# Side-chain replacements in a minibinder against a YchJ-like protein

The target was a YchJ-like middle NTF2-like domain-containing protein from the PVC group, possibly represented here by a single domain.

Target sequence: MHQKCLCHSNKPYEDCCKPFHLETQYPDPVQLMRSRFSAYALGLVNYIIETTHKEHPDFKKDLDVWKEEIEFFCEATEFVNLKIMEKEIFQTQANVTFIAYLKQDGNSIKLFEKSLFLKENERWLYHSGQVELLK

Starting minibinder: MSEEEEEERERRLEFIRLLKRLLKALRKEDLDEEEIKEVLKEIYDFLKEYMPDDPEVRYILDKIEDVINGNFNGRNEVYLDIFNFFVKQIY

No binding measurements entered this work; every structure and effect described is a prediction.

## Helix 1 and the C-terminal residue

The first variant, L19I, altered a leucine in binder helix 1 that lay against target Phe72. The mutant was predicted to bind more avidly than the starting design. Ile19 kept the same partner, while binder Arg12 gained packing against target Glu69 and binder Tyr91 against target Phe73. Moving the branch of the side chain may have seated the binder slightly differently without sacrificing hydrophobic contact. This variant became the reference, the design on which further replacements were made and against which they were judged.

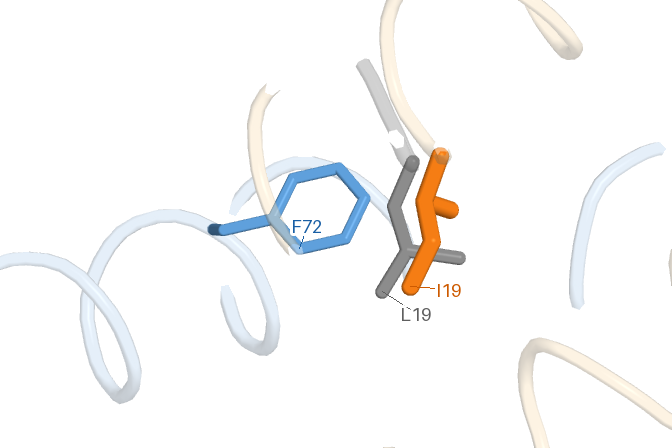
L19I beside target Phe72, with the old side chain in gray, the new one in orange and target residues in blue. Here and below, any dashes link polar atoms that lie close in one sampled model; the text follows the consensus of the predictions, so the two can differ.

L23R+Y91R changed Leu23 in helix 1, which touched target Asp105, and the terminal Tyr91, which rested on target Tyr40, Phe73, Leu111, Glu113 and Val131. Carrying both, the binder was improved in predicted binding. Arg23 formed a salt bridge with target Asp105 and packed against Ala76. Arg91 paired with target Glu113, hydrogen-bonded to Tyr40 and Tyr126, and leaned on Tyr126 and Val131, although it also approached the like-charged Arg36. Each arginine gave an acidic target residue a complementary partner, a plausible source of the gain, but their shares could not be separated. Both entered the reference.

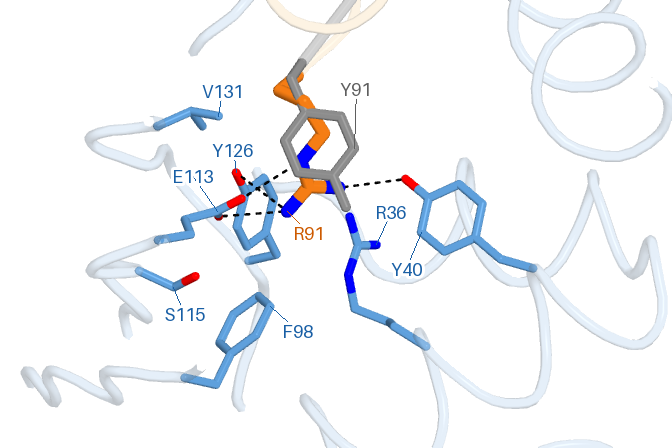
Y91R among target Arg36, Tyr40, Glu113, Tyr126 and Val131.

R9L replaced a helix 1 arginine that packed against target Asp62 and Val65 and formed a salt bridge with Asp62. The model suggested that it left affinity far lower than before. Leu9 retained the packing but could not pair with the carboxylate, and a new bridge from binder Lys20 to target Glu68 did not compensate. A charged side chain may suit this acidic region better than a hydrophobic one. Arg9 was kept.

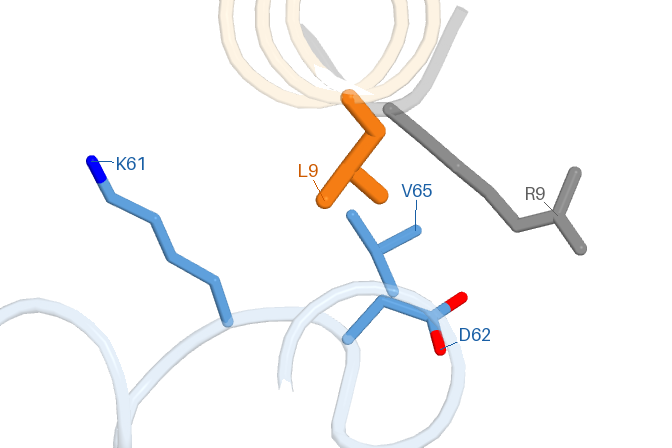
R9L near target Lys61, Asp62 and Val65.

## The helices facing target Phe72 and Phe73

R27H+F83W involved binder Arg27, salt-bridged to target Asp105, and Phe83 in helix 4, which contacted target Phe72, Phe73, Ala76 and Gln104. Against the target, this form was computed to perform about on a par with the reference. His27 touched Asp105 without the salt bridge, Trp83 kept the partners of the phenylalanine, and binder Tyr79 gained a hydrogen bond to Asp105. The site apparently had room for a larger ring, though opposing effects of the two replacements may have cancelled. Neither was adopted.

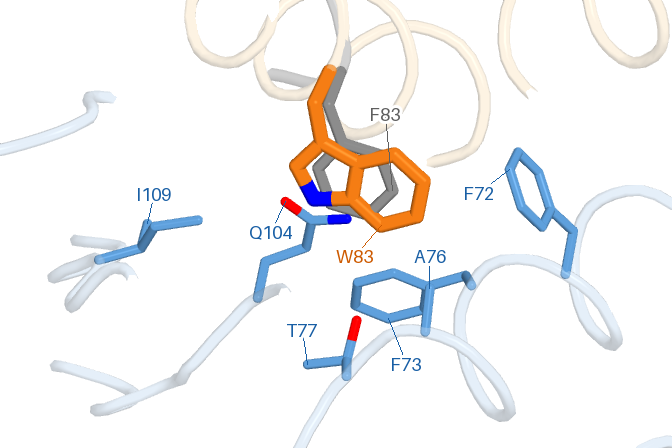
F83W with target Phe72, Phe73, Ala76 and Gln104.

In I16T+L80F, the original Ile16 of helix 1 had lain against target Glu68 and Glu69, and Leu80 of helix 4 against target Asn107 and Ile109. The variant showed poorer predicted binding. Thr16 touched Glu69 and Phe72 on the target, whereas Phe80 reached only Asn107. Binder Arg17 and Lys20 gained bridges to target Glu68, but binder Arg12 lost its packing on Val65. A smaller, more polar residue at 16 or a rigid ring at 80 could have loosened the fit, and the reference was retained.

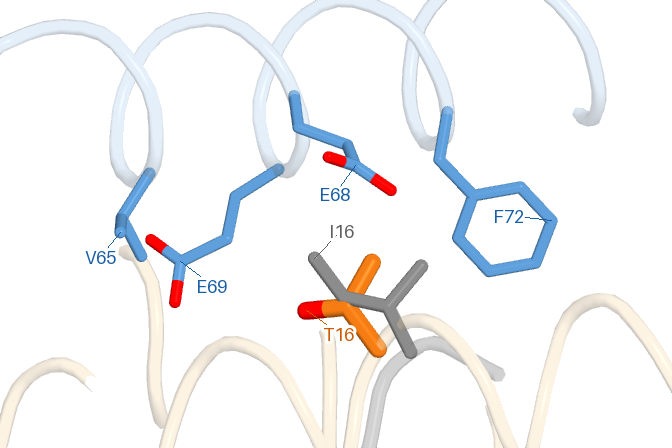
I16T beside target Val65, Glu68, Glu69 and Phe72.

R23Q+I90S exchanged binder Arg23, which engaged target Ala76 and Asp105, and Ile90, which sat against target Glu69 and Phe73. The mutant was expected to bind much less avidly than the reference. Gln23 only grazed its surroundings, and Ser90 barely reached target Asp58 and Glu69. The binder thus gave up a charge pair and a hydrophobic contact at once, either of which might have accounted for the decline. Both replacements were discarded.

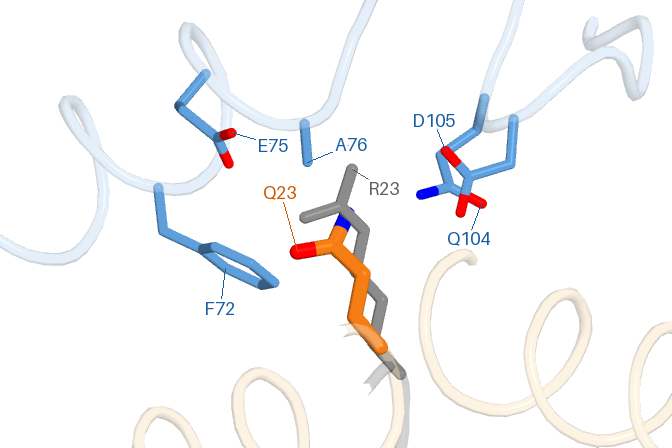
R23Q near target Phe72, Ala76, Gln104 and Asp105.

I16L returned to the binder isoleucine that contacted target Glu68 and Glu69. With this replacement, the binder was improved in modelled binding relative to the reference. Leu16 preserved both contacts and added target Phe72. Leucine branches farther from the backbone and is generally better suited to a helix, so it probably presented its hydrophobic tip to the ring more comfortably. It was carried forward.

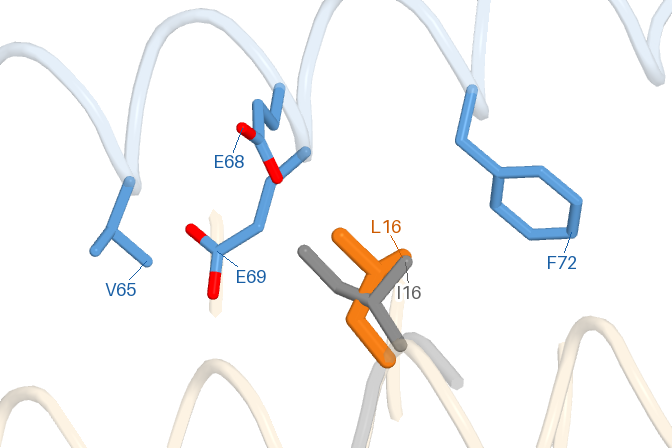
I16L with target Val65, Glu68, Glu69 and Phe72.

I19A+V87I altered binder Ile19, which lay on target Phe72, and Val87 in helix 4, which touched target Phe73 and Leu133. The model placed affinity far below that of the reference. Ala19 still met Phe72, though with much less side chain to offer, and Ile87 kept Phe73 but lost Leu133. The bridge from binder Glu77 to target Lys135 also disappeared, as did the packing of binder Arg91 on target Tyr126. Too little bulk at one site and too much at the other was a possible explanation. The reference stood.

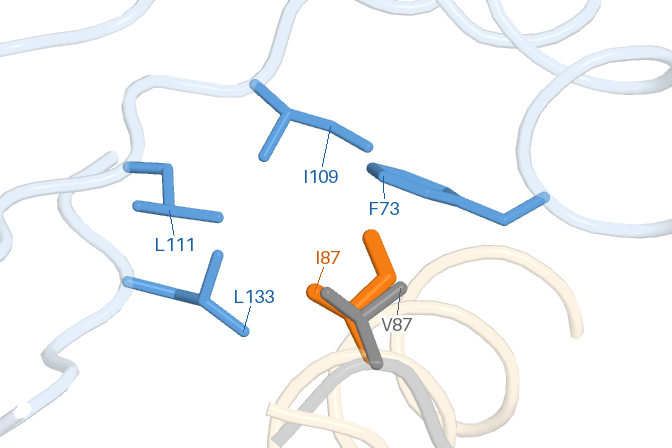
V87I among target Phe73, Ile109, Leu111 and Leu133.

L16K+L80H replaced two binder leucines, the first against target Glu68, Glu69 and Phe72 and the second against target Asn107 and Ile109. This form was predicted to perform far worse than the reference. Lys16 formed a salt bridge with Glu68 and still touched Phe72, but left Glu69. His80 contacted target Gln104 and Asn107 while losing Ile109, and binder Glu77 and Asp81 both parted from target Lys135. The new charge pair apparently could not make up for these losses, and neither replacement was kept.

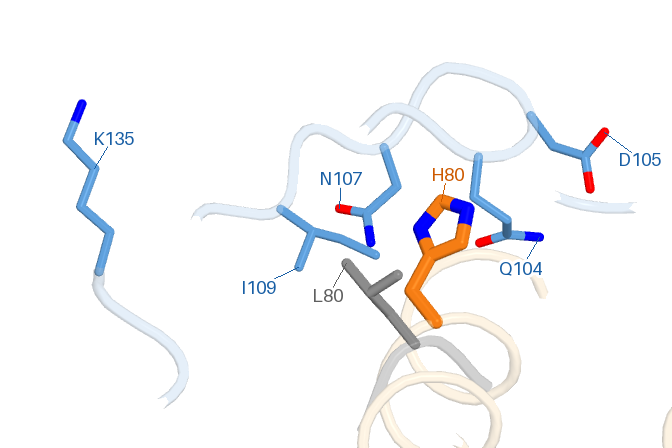
L80H near target Gln104, Asn107, Ile109 and Lys135.

## Helix 4 and the flanking polar contacts

V87I was next examined alone, at the binder valine that touched target Phe73 and Leu133. The variant showed poorer computed binding and was set aside. Ile87 again contacted only Phe73, and the bridges from binder Glu77 and Asp81 to target Lys135 were lost. The extra carbon may have nudged helix 4 away from the C-terminal end of the target. The decline was milder than with I19A+V87I, suggesting that Ala19 had imposed a cost of its own.

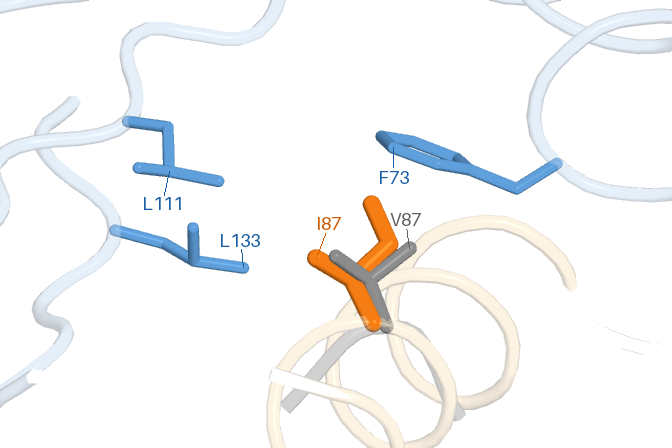
V87I beside target Phe73, Leu111 and Leu133.

N84H+F86H changed two helix 4 residues: Asn84, next to target Leu133, and Phe86, which rested on target Glu69 and Phe72. The mutant was expected to bind far less avidly than the reference. His84 kept Leu133 and added packing on target Ile109 and a hydrogen bond to Gln104, but binder Tyr79 lost Gln104 and binder Leu80 lost Ile109. His86 no longer reached Phe72. The gains at 84 may therefore have come at the expense of its neighbours, while position 86 forfeited an aromatic contact. The pair was dropped.

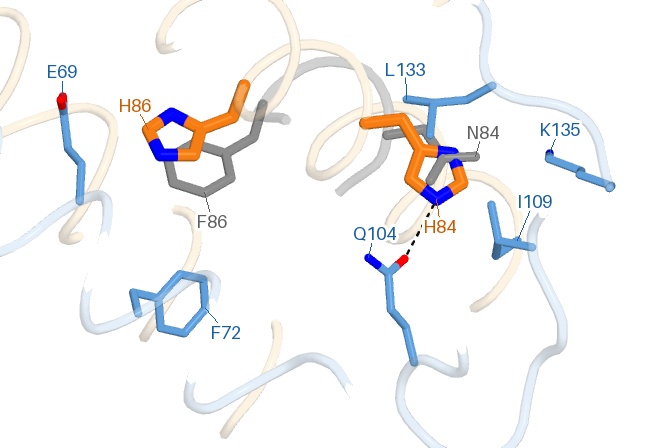
N84H+F86H with target Glu69, Phe72, Gln104, Ile109 and Leu133.

R23Y+E77R removed two charge-pairing residues from the binder: Arg23, which bridged to target Asp105 and packed against Phe72 and Ala76, and Glu77, which bridged to target Lys135. Carrying these replacements, the binder was impaired in predicted binding. Tyr23 preserved the packing but not the salt bridge, and Arg77 found no stable partner. Binder Asp81 also lost Lys135, and binder Phe83 lost target Ile109. Weaker charge complementarity at either site could explain the result, and the reference was unchanged.

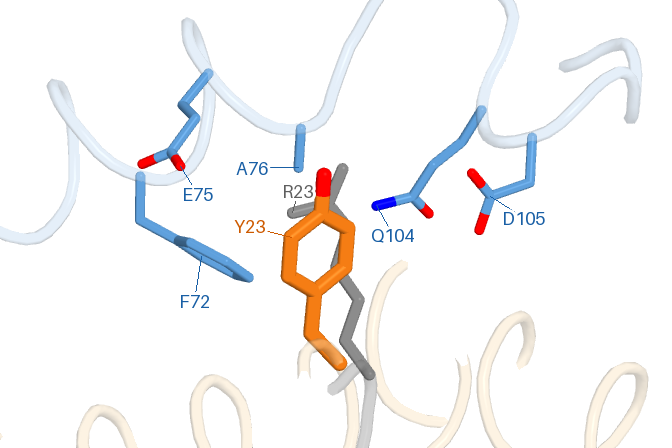
R23Y near target Phe72, Ala76 and Asp105.

R9L was then tested on the current reference, in whose model binder Arg9 touched only target Val65. Modelled affinity was again far lower than before. Leu9 made the same contact, so the contacts alone did not explain the drop. The earlier bridge to target Asp62 could not be the whole story, although longer-range attraction to the acidic surface might have contributed both times. The arginine remained.

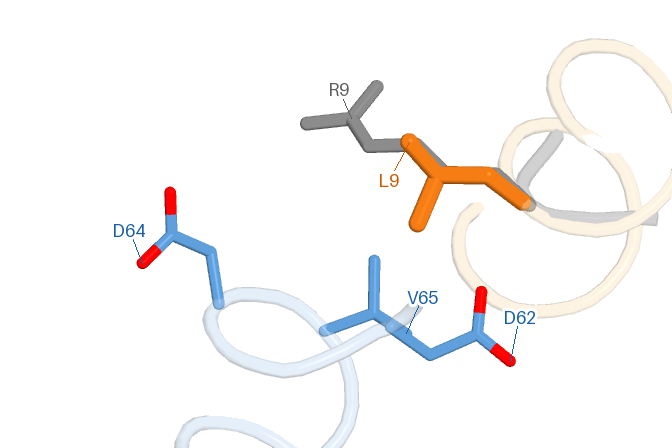
R9L beside target Asp62, Asp64 and Val65.

F83V+R91Y altered two well-connected binder residues. Phe83 contacted target Phe72, Phe73, Ala76, Gln104 and Ile109, while Arg91 bonded to target Tyr40, Tyr126 and Glu113 and, through its backbone, to His56. This form was computed to perform far worse than the reference and was not retained. No reliable bound arrangement emerged, so new contacts could not be assigned. Valine may have left a cavity where a large ring had fitted, and tyrosine could not reproduce the charge pair, but neither effect was isolated.

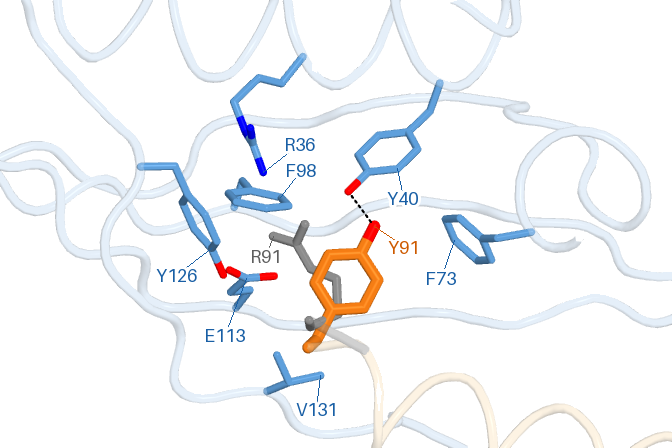
R91Y with target Arg36, Tyr40, Glu113, Tyr126 and Val131.

## Along the face of helix 4

Y79W+L80I changed binder Tyr79, which packed against and hydrogen-bonded to target Gln104, and Leu80, which touched target Asn107 and Ile109. The variant showed better predicted binding. Trp79 maintained both interactions with Gln104, and Ile80 kept Asn107 while trading Ile109 for Lys135. The bridge from binder Glu77 to that lysine was lost. The broader indole or the reshaped aliphatic side chain may have fitted this edge more closely, though the contacts offered no clear explanation. Both replacements joined the reference.

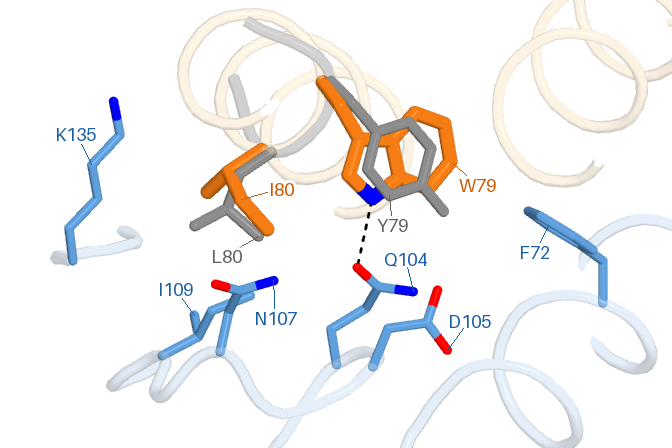
Y79W+L80I among target Gln104, Asn107, Ile109 and Lys135.

I19A+F86H replaced binder Ile19 and Phe86, both of which lay on target Phe72, with Phe86 also touching Glu69. The mutant was predicted to bind much less avidly than the reference. Ala19 scarcely reached Phe72, and His86 retained only Glu69. Binder Trp79 left target Gln104 for Phe72 and Asp105, and binder Arg12 lost target Val65. Withdrawing hydrophobic cover from the Phe72 ring on both helices probably cost more than this rearrangement recovered. Neither replacement was taken up.

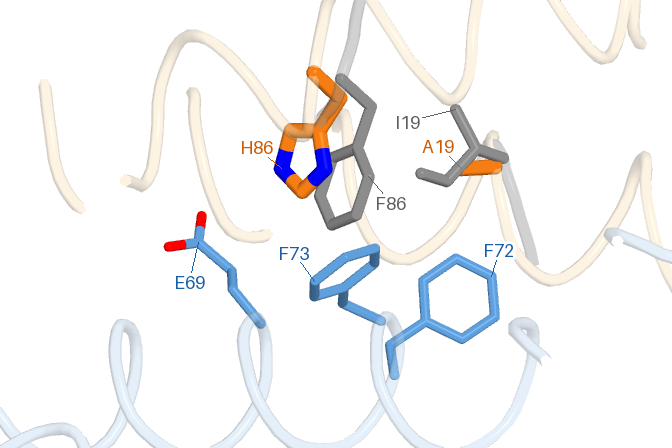
I19A+F86H around target Glu69, Phe72 and Phe73.

N76Y concerned a helix 4 asparagine with no persistent target contact. Carrying it, the binder was essentially unchanged in computed binding. Tyr76 found no lasting partner either, presumably because the position lay too far from the target for a larger side chain to help. Asn76 was kept.

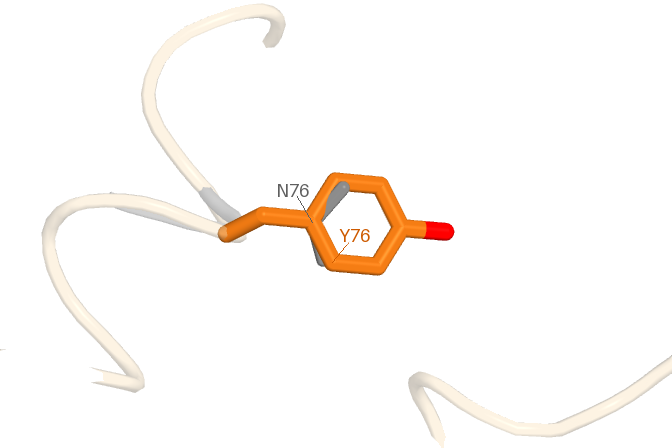
N76Y, with no target residue close enough to be drawn.

F86V altered only the binder phenylalanine that rested on target Glu69 and Phe72. The model suggested that it left affinity far lower than before. Val86 made no stable contact, binder Ile80 and Asp81 lost target Lys135, and binder Val87 lost target Leu133. Hydrophobicity alone was evidently insufficient, and the reach of the phenyl ring seemed to help seat much of helix 4. The reference kept Phe86.

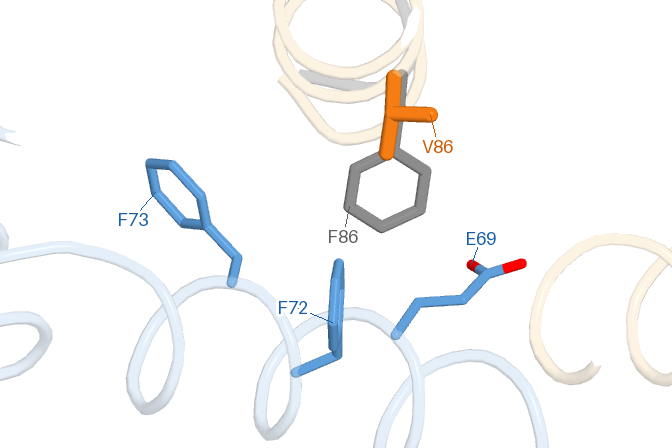
F86V near target Glu69, Phe72 and Phe73.

F86H+V87I changed the same phenylalanine together with binder Val87, the neighbour of target Phe73 and Leu133. Against the target, this form was predicted to perform far worse than the reference. His86 lost Phe72, Ile87 lost Leu133, and binder Ile80 and Asp81 parted from target Lys135. Since V87I alone had caused a milder decline in an earlier reference, the smaller, more polar ring at 86 probably added to the penalty. Both were discarded.

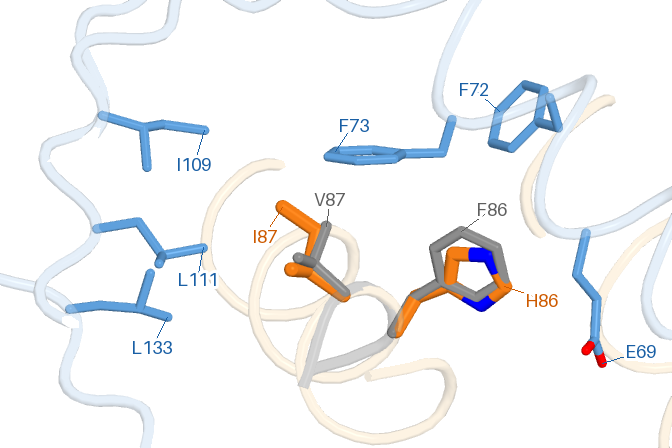
F86H+V87I with target Glu69, Phe72, Phe73 and Leu133.

## The assembled interface

The best design overall carried I16L+L19I+L23R+Y79W+L80I+Y91R. It was predicted to bind far better than the starting design, with a confidently modelled interface.

Final minibinder: MSEEEEEERERRLEFLRLIKRLRKALRKEDLDEEEIKEVLKEIYDFLKEYMPDDPEVRYILDKIEDVINGNFNGRNEVWIDIFNFFVKQIR

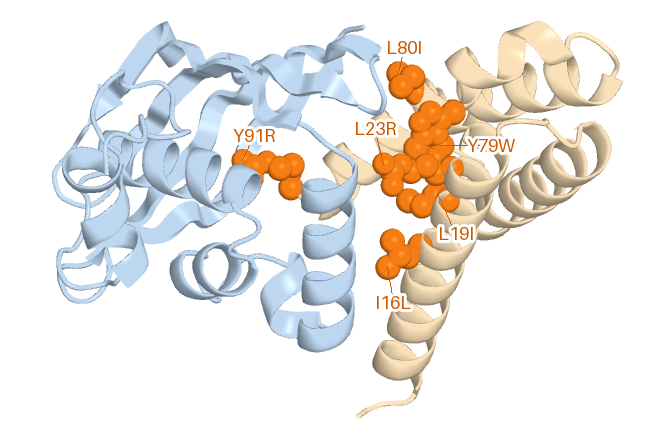
The whole final complex, with the target in pale blue, the binder in pale orange and the side chains that differ from the start as orange spheres.

The predictions favored close hydrophobic packing around target Phe72 and Phe73, supplied by binder Leu16, Ile19, Phe83, Phe86, Val87 and Ile90. Shape mattered: leucine was preferred to isoleucine at 16, isoleucine to leucine at 19, and valine to isoleucine at 87. Position 86 needed the reach of phenylalanine, and 83 appeared to accept either phenylalanine or tryptophan. Trp79 and Ile80, tested together, suited the edge formed by target Gln104, Asn107 and Lys135.

Around this core, the models favored complementary charge. Binder Arg9 and Arg12 faced target Asp62, Asp58 and Glu69, binder Arg23 and Arg27 met target Asp105, and binder Asp81 paired with target Lys135. Binder Arg91 engaged target Glu113, Tyr40 and Tyr126. The clearest replacements to avoid were leucine at 9, valine at 86 and isoleucine at 87, each unfavorable alone. Combinations that put small or polar residues into the core, or removed Arg23, were also predicted to weaken binding, even when new salt bridges appeared elsewhere.